The target is holo-ACP synthase from Nevskia, the enzyme that attaches phosphopantetheine to acyl carrier protein. The site spans helical surfaces, a neighbouring stretch of β-strand and nearby loops, and the binder is a 121-residue nanobody.

Target sequence: MPAACSSACRQRLPRFARRWRRLARRLERAHLIHGIGTDLLRIERCEELYARQGERALSKLLMPEERAAVPQAKSIGYAIARAFAAKEAFVKALGTGFHGVSYQDVGALREAKQRPRLIFSAAMRARLEALGIVQAHLSFTDEAGMIIAFVVLECGDGSPASRKMPG

Starting nanobody: EVQLVESGGGLVQPGGSLRLSCAASGFTISNSTVYWVRQAPGKGLEWVSEINPSDGSVKYPDSVKGRFTISRDNAKNTLYLQMNSLRPEDTAVYYCAKAPDSSDNQVLGYRGQGTLVTVSS

Here is the predicted structure of the unmutated complex.
Amino acid sequence: MPAACSSACRQRLPRFARRWRRLARRLERAHLIHGIGTDLLRIERCEELYARQGERALSKLLMPEERAAVPQAKSIGYAIARAFAAKEAFVKALGTGFHGVSYQDVGALREAKQRPRLIFSAAMRARLEALGIVQAHLSFTDEAGMIIAFVVLECGDGSPASRKMPG
Amino acid sequence: EVQLVESGGGLVQPGGSLRLSCAASGFTISNSTVYWVRQAPGKGLEWVSEINPSDGSVKYPDSVKGRFTISRDNAKNTLYLQMNSLRPEDTAVYYCAKAPDSSDNQVLGYRGQGTLVTVSS
């Protein structure tokens, strides 16, 4: 069982206390936030990066799905900034830094009339599942040339309803 | 209803080959991120291949790169995993998987029941 989602170290307690701890952990997992992450950055910094590296910046920093969405963005710098802020916020929410996490493992998309959402490589999905993480929330705001990304990762209780989309 | 049914597992000698199939229903595989994961006895899930629906690109971890090939047949709505040069460490239950649709915040997608591959002399 992944330590990150159950965060508290499991202790060996007397038999009746273990039943109470098991119930408490079950309720905690149903409402547990694994982590929260934010990142703030200047759009101009990303415009400068693109000016320096061109298409190499896009191929390094963006998943293919994110790269396909670039033409719909306000600008290329804005597209890079949104994606980069989301990836940084996600890594902070996960709690590991970029150790074992590539920019190709996580991305951010927004379809028309929908909230922005995180997308993941198959490798990252397997890792998140092993950690008991079942939902990932993403929000952005931008003002005065800055973008903030905000990520919340939620644990589930491992039930079929938590692991599958309703039909 | 989304369903994934894996088949083609079995017992094979080291160095052998095996082809896994995954029949999909309730969605169109060409429009979804579909992938294979495996779980060896007593271990966690390990990703072994992925097809990206946006550009059709395929990805593999170093542990299987050059030996495994993911493919799909869109007319049959079926995903395949060709496994060559099999090693004992490839022994696992193999699962076909679909990522969640873009309309929700779910991390976990759908998986079938799996098919067992045993590589042993």

Every structure and outcome here comes from prediction, with nothing measured. Numbering runs sequentially along each chain rather than following an antibody scheme.

In the starting model, the nanobody's CDR2 lies over target Pro64 and Glu65, while its Tyr35, Trp47 and Glu50 gather around target Ala122. CDR3 crosses target Arg125 and makes backbone hydrogen bonds to the strand carrying Val134 and Ala136. Framework Arg111 adds a salt bridge to target Glu129. Each round mutates the reference, meaning the best design so far, and is compared with it.

## Round 1: Ser54Ile

Ser54Ile in CDR2 greatly improves predicted binding, and this variant becomes the reference. Serine rests only against target Glu65, whereas isoleucine also reaches Pro64. A proline ring and the methylenes of a glutamate offer a small nonpolar surface, which a branched hydrocarbon probably covers better than a hydroxyl does. The gain comes even though binder Val107 loses its contact with target Ala136.

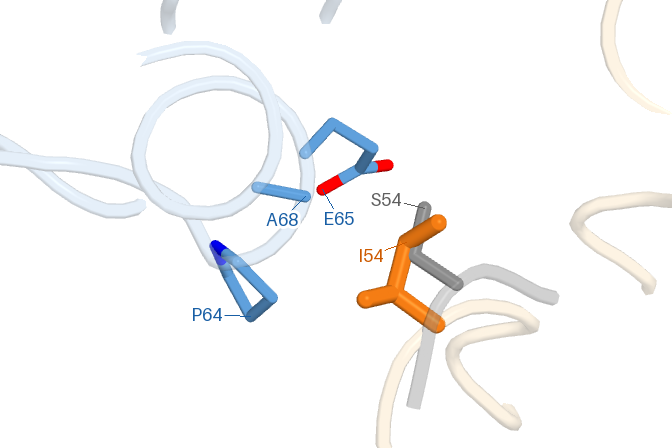
Ser54Ile, with the old side chain in gray, the new one in orange, and target Pro64, Glu65 and Ala68 in blue. Each close-up shows one of several predicted models, with close polar atoms joined by dashes; the description keeps to bonds found in a majority of the models.

## Round 2: Asp55Thr and Ser102Gln

Asp55Thr in CDR2 with Ser102Gln in CDR3 comes out behind in the prediction. Threonine keeps the contact with target Pro64. Glutamine still lies against target Glu111 and Arg117, but the backbone hydrogen bond from position 102 to Arg117 is gone. That loss may outweigh the return of binder Val107 to target Ala136, although the two mutations cannot be separated.

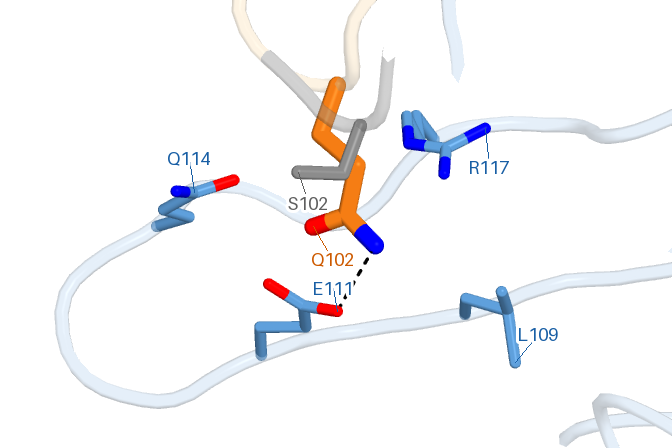
Ser102Gln beside target Leu109, Glu111, Gln114 and Arg117.

## Round 3: Ile54Phe

Ile54Phe is predicted to weaken binding. The ring keeps target Glu65 but gives up Pro64, and closer contact between binder Ala99 and target Arg125 does not compensate. Hydrophobicity alone seems insufficient here: a flat ring apparently fits this surface less well than isoleucine.

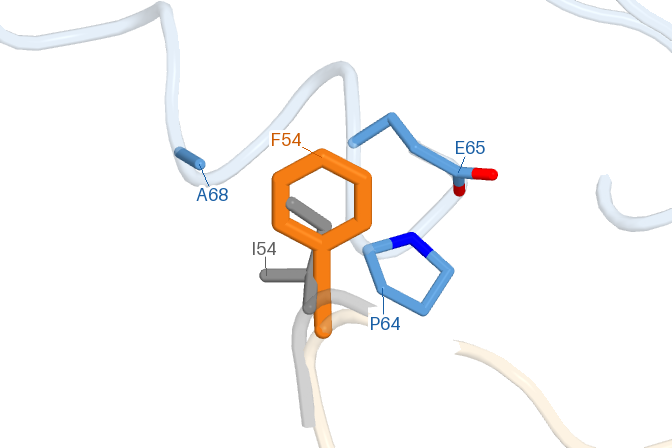
Ile54Phe with target Pro64, Glu65 and Ala68.

## Round 4: Ile54Lys and Ala99Gly

With Ile54Lys and the CDR3 mutation Ala99Gly, the modelled interface deteriorates. Lysine touches target Pro64 and Glu65 and even reaches Ala68, while glycine, like alanine, only grazes target Arg125. Binder Ser102 stops packing against target Arg117. Ordering a long lysine or loosening CDR3 with glycine could each cost more than the extra contact provides.

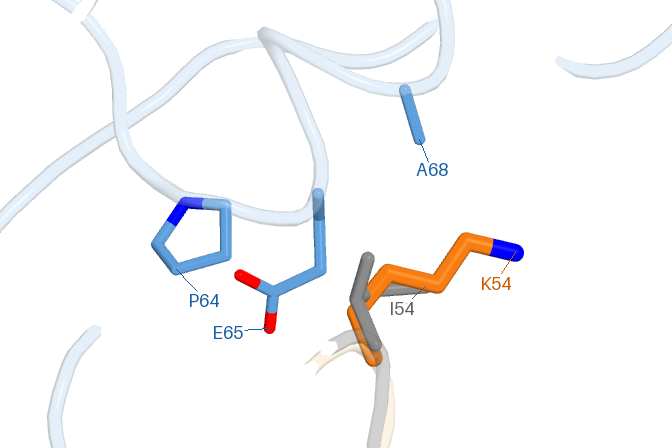
Ile54Lys near target Pro64, Glu65 and Ala68.

## Round 5: Glu50Val and Asp55Tyr

The CDR2 pair Glu50Val and Asp55Tyr sharply reduces predicted binding. In the reference, Glu50 sits against target Ser121 and Ala122 and hydrogen-bonds to the Ala122 backbone, while Asp55 touches target Pro64. The mutant cannot be placed reliably, so there are no new contacts to interpret. Valine's side chain cannot make that hydrogen bond, but the bulk of tyrosine may also be responsible.

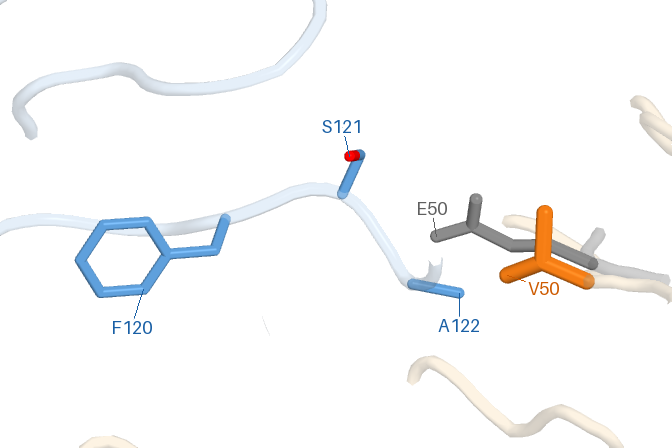
Glu50Val with target Phe120, Ser121 and Ala122.

## Round 6: Asn52Arg and Ile54Leu

Asn52Arg and Ile54Leu, both in CDR2, come out far behind in the prediction. Arginine stays on target Pro64 and replaces asparagine's hydrogen bond to Glu65 with a salt bridge. Leucine, however, loses Pro64, and binder Glu50 loses target Ser121. An attractive charge pair is evidently no guarantee, perhaps because the altered shapes spoil the loop's close fit.

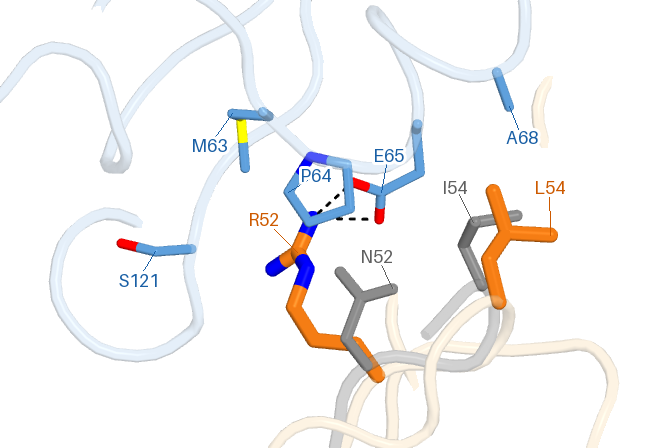
Asn52Arg and Ile54Leu among target Met63, Pro64, Glu65, Ala68 and Ser121.

## Round 7: Pro100Tyr

Pro100Tyr in CDR3 is expected to reduce affinity substantially. Proline rests on target Arg125, whereas tyrosine leaves it and merely brushes Met165. Elsewhere, binder Val107 gains target Ala136 and binder Glu50 loses target Ser121. Proline probably serves both as a compact partner for the arginine and as a restraint on the loop's backbone.

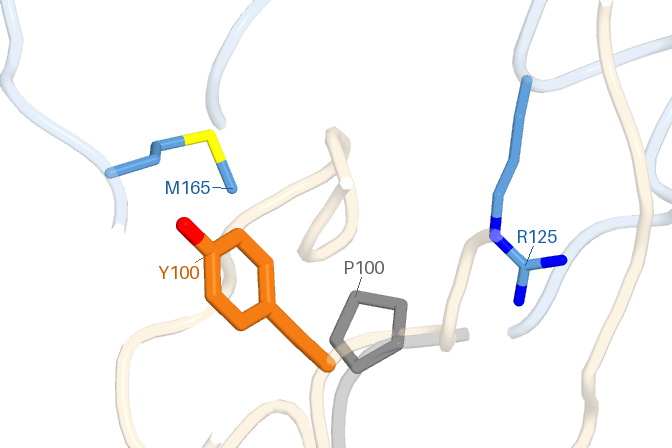
Pro100Tyr with target Arg125 and Met165.

## Round 8: Asn52Leu

Asn52Leu on its own makes the modelled interface deteriorate markedly. Leucine is close to asparagine in size and still touches target Pro64, but it cannot hydrogen-bond to Glu65. Its neighbours suffer too: binder Glu50, Ile54 and Asp55 lose their packing against target Ser121, Glu65 and Pro64, respectively. This suggests that the short amide helps seat the whole of CDR2.

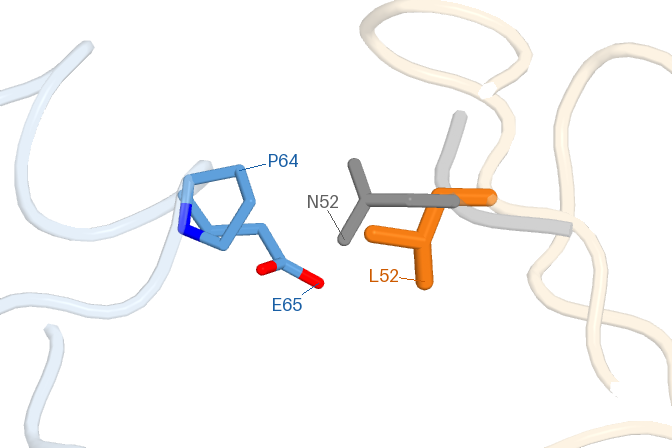
Asn52Leu beside target Pro64 and Glu65.

## Round 9: Asn52Leu and Gln106Ser

When Asn52Leu is combined with Gln106Ser in CDR3, predicted binding is greatly reduced. The hydrogen bond to target Glu65 again disappears, and binder Ile54 and Asp55 lose the same contacts as before. Gln106 only skims target Arg125, Val134 and Gln135, and serine still skims the last two. Asn52Leu is enough to explain a large loss, so we learn little about serine.

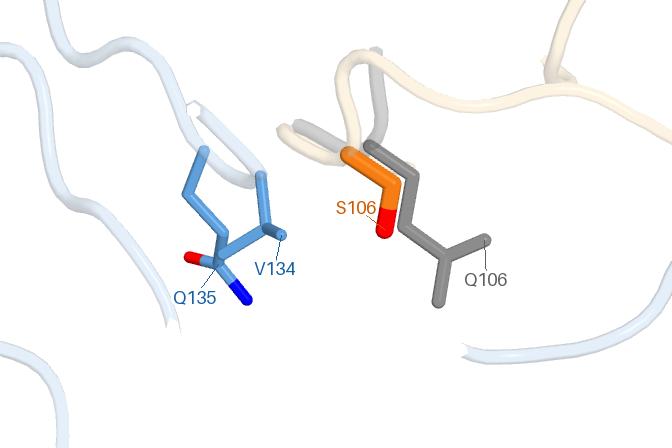
Gln106Ser next to target Val134 and Gln135.

## Round 10: Ile54Lys and Gln106Ser

Pairing Ile54Lys with Gln106Ser is predicted to weaken binding. Isoleucine's packing against target Pro64 and Glu65 gives way to glancing contacts with Glu65 and Ala68, and binder Glu50 loses target Ser121. Position 106 remains peripheral, which makes lysine the likelier cause.

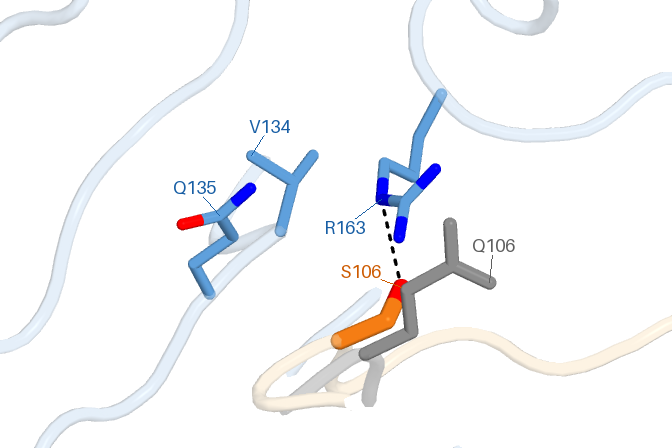
Gln106Ser with target Val134, Gln135 and Arg163.

## Round 11: Asn52Tyr and Gln106Ser

Asn52Tyr with Gln106Ser falls far behind the reference in the prediction. Tyrosine touches target Pro64 without bonding to Glu65, and binder Ile54 and Asp55 both come off Pro64, as though the ring crowds them out. Serine keeps the faint contacts that glutamine had, so the trouble probably lies at position 52.

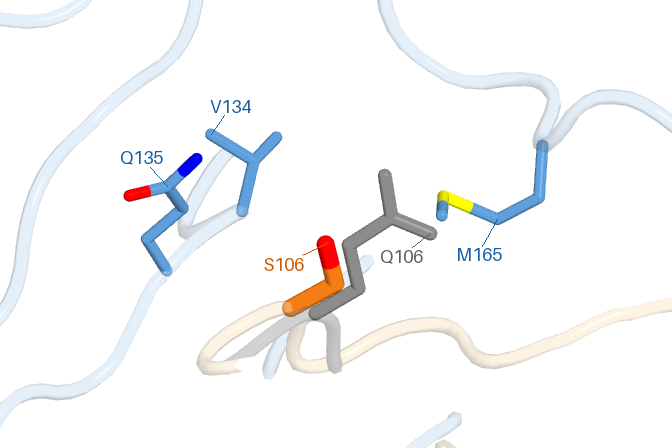
Gln106Ser near target Val134, Gln135 and Met165.

## Round 12: Ile54Lys

Taken alone, Ile54Lys is expected to reduce affinity. Lysine lies along target Glu65 without forming a salt bridge, and the Pro64 contact is lost. Its placement differs across rounds 4, 10 and 12, which suggests that this flexible, charged side chain finds no settled position, even beside an acid.

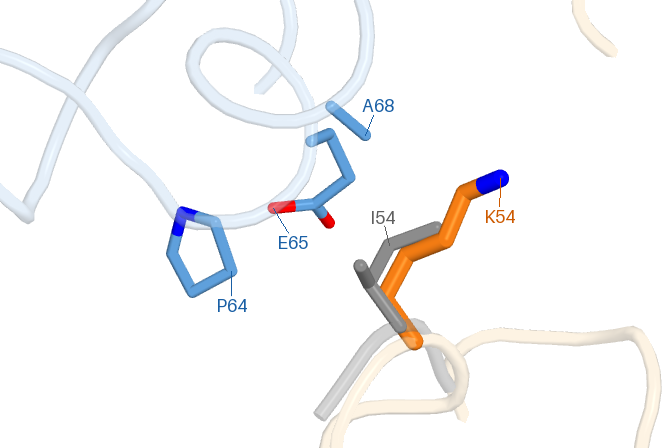
Ile54Lys alongside target Pro64, Glu65 and Ala68.

## Round 13: Val107Tyr and Leu108Asp

The modelled interface deteriorates severely with Val107Tyr and Leu108Asp in CDR3. In the reference, Val107 nestles against target Leu128, Val134 and Gln135, its backbone bonding to Arg125 and Val134, while Leu108 leans on target Glu129. The mutant adopts a different pose, with tyrosine touching target Gly100 and bonding to its backbone, and aspartate finding no consistent partner. Tyrosine may be too large for valine's place, and aspartate may be repelled by Glu129. Either could dislodge the loop.

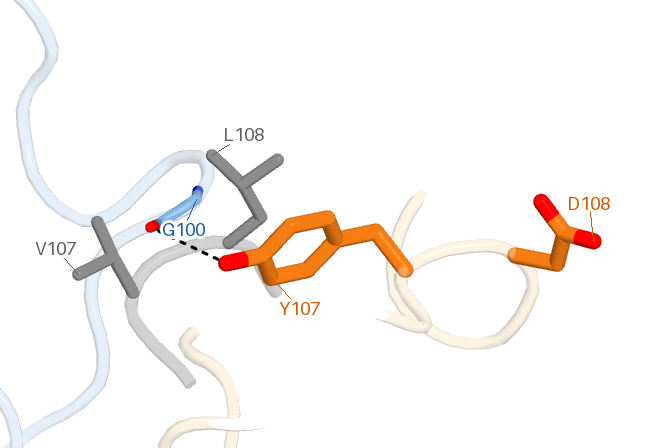
Val107Tyr and Leu108Asp with target Gly100, the old binder superimposed on the new pose.

## Round 14: Thr33Asn

Thr33Asn in CDR1 comes out ahead in the prediction and joins Ile54 in the reference. Both side chains make only marginal contact with target Glu65, so the contacts do not explain the gain. An amide is at least a reasonable neighbour for a carboxylate, with a donor that reaches farther than threonine's hydroxyl.

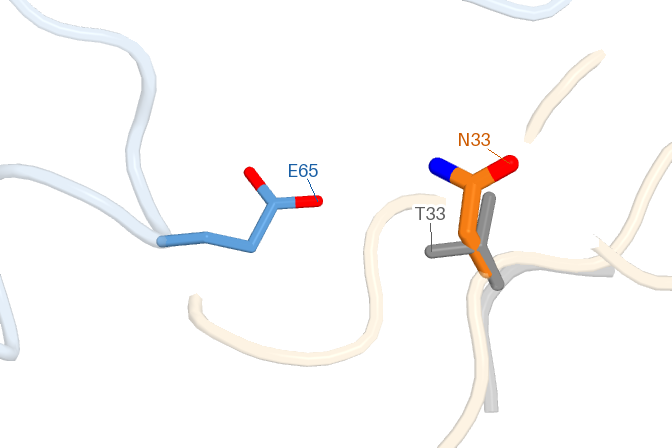
Thr33Asn beside target Glu65.

## Round 15: Pro53Tyr and Asp104Ser

Pro53Tyr in CDR2 and Asp104Ser in CDR3 are together predicted to strengthen binding, and both are carried forward. Position 53 only grazes target Glu65 before and after. Serine gives up aspartate's salt bridge to target Lys164 and lightly touches Arg117, which gains a hydrogen bond from binder Asn105. Binder Glu50, Ser102 and Leu108 lose packing against target Ser121, Arg117 and Arg163, respectively. The contacts account poorly for the improvement, and neither mutation can be credited alone.

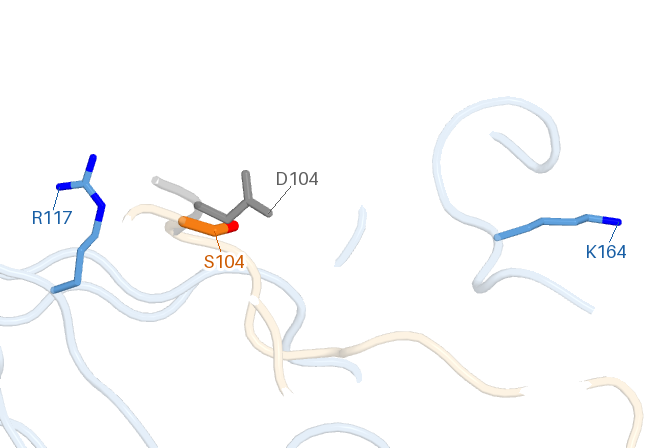
Asp104Ser with target Arg117 and Lys164.

## Round 16: Ala99Pro and Ser104Thr

With Ala99Pro and Ser104Thr in CDR3, predicted binding is improved, and the pair enters the reference. Both positions stay at the margin, 99 near target Arg125 and 104 near target Arg117. Binder Ser102 regains its packing against Arg117 as Asn105 loses its hydrogen bond there. Proline and β-branched threonine both restrict the backbone, so a better preorganized loop is plausible, though the contacts do not establish it.

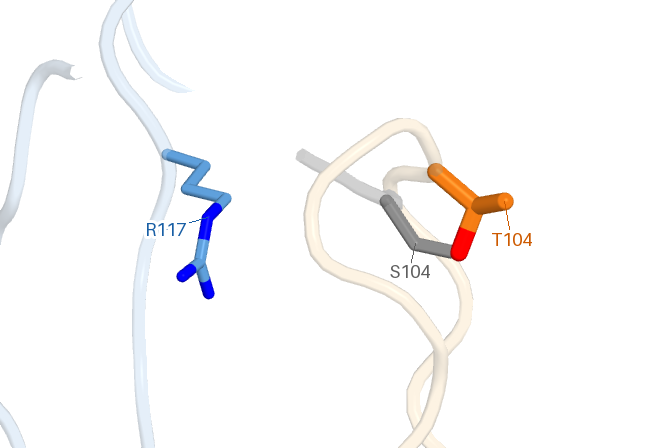
Ser104Thr next to target Arg117.

## Round 17: Pro99Thr and Gly109Glu

Pro99Thr with Gly109Glu, both in CDR3, is expected to reduce affinity greatly. Threonine actually packs more closely against target Arg125 than proline does. Glycine had only brushed target Met165 and Pro166, but glutamate brings a negative charge close to target Glu129, the salt-bridge partner of binder Arg111. Repulsion is a likely cause, and losing proline's rigidity may add to it.

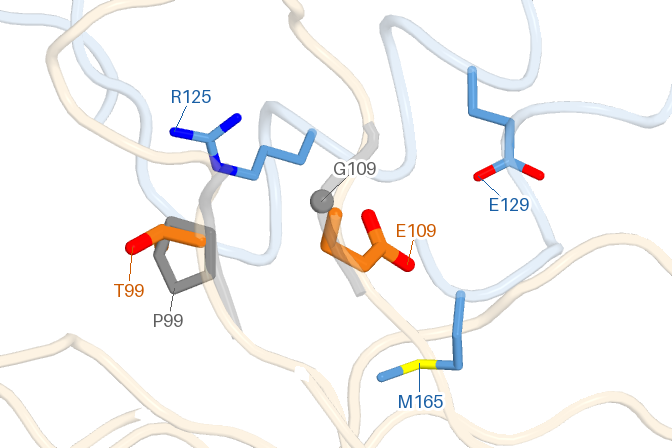
Gly109Glu and Pro99Thr with target Arg125, Glu129 and Met165.

## Round 18: Glu50Arg and Gln106Ile

Glu50Arg and Gln106Ile are predicted to weaken binding considerably. Arginine hardly touches target Ala122 and loses glutamate's hydrogen bond to its backbone. Isoleucine keeps glutamine's light contacts and adds an equally light one with target Pro166. The change at position 50 looks more damaging, since arginine cannot stand in for a carboxylate acceptor, but it is not tested alone.

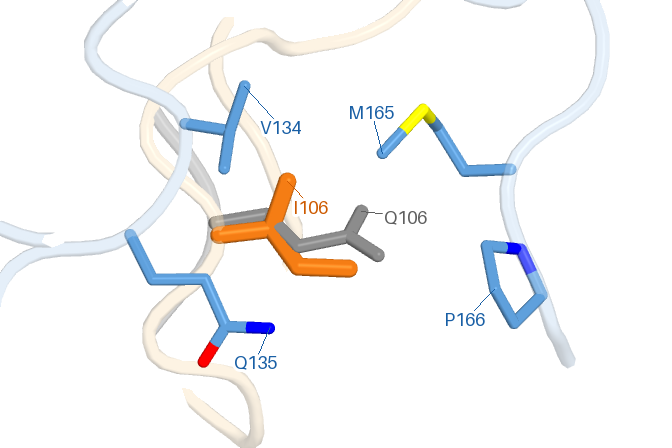
Gln106Ile among target Val134, Gln135, Met165 and Pro166.

## The resulting design

The best design overall is the reference from round 16, which differs from the start by Thr33Asn, Pro53Tyr, Ser54Ile, Ala99Pro and Asp104Thr. It comes out far ahead of the start in the prediction, with a confidently modelled interface. In this model, binder Asn33 hydrogen-bonds to target Glu65, and Ile54 reaches target Ala68 as well as Pro64 and Glu65.

Final nanobody: EVQLVESGGGLVQPGGSLRLSCAASGFTISNSNVYWVRQAPGKGLEWVSEINYIDGSVKYPDSVKGRFTISRDNAKNTLYLQMNSLRPEDTAVYYCAKPPDSSTNQVLGYRGQGTLVTVSS

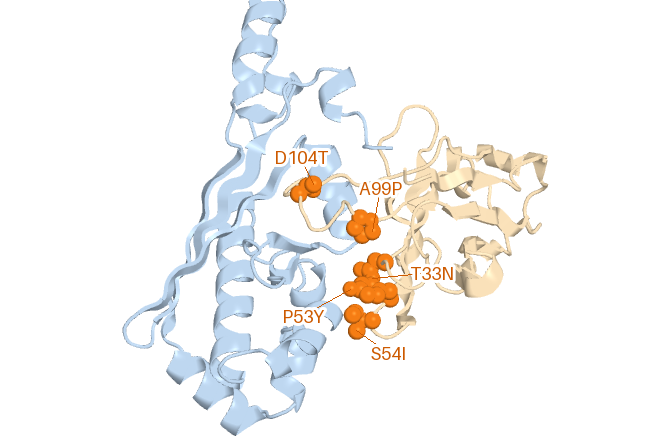
The final complex, with the target in pale blue, the binder in pale orange, and side chains that differ from the start as orange spheres.

## What this target wants

Around target Pro64 and Glu65, the predictions favor short hydrogen-bond donors beside a compact hydrophobe: asparagine at binder positions 33 and 52, and isoleucine at 54. Single mutations support each choice. Phenylalanine and lysine fare worse than isoleucine at 54, and every variant replacing Asn52 falls far behind. At target Ala122, the favored models keep binder Tyr35 and Trp47 for packing and Glu50 as a hydrogen-bond acceptor, although the aromatics are never varied and Glu50 changes only in pairs.

In CDR3, the predictions favor Pro100 against target Arg125 and, on the evidence of paired mutations, a small Ser102 by target Arg117 and aliphatic Val107 and Leu108 by target Leu128 and Glu129. The best model also preserves the backbone bonds from binder Asn105 and Val107 to the target strand. Binder Tyr53, Pro99 and Thr104 belong to improved variants, but their individual contributions are unresolved.

The changes to avoid, as far as the predictions go, are large aromatics in place of compact contact residues, acidic side chains near target Glu129, where binder Arg111 already supplies a partner, and long basic side chains that approach target Glu65 at the expense of a close fit.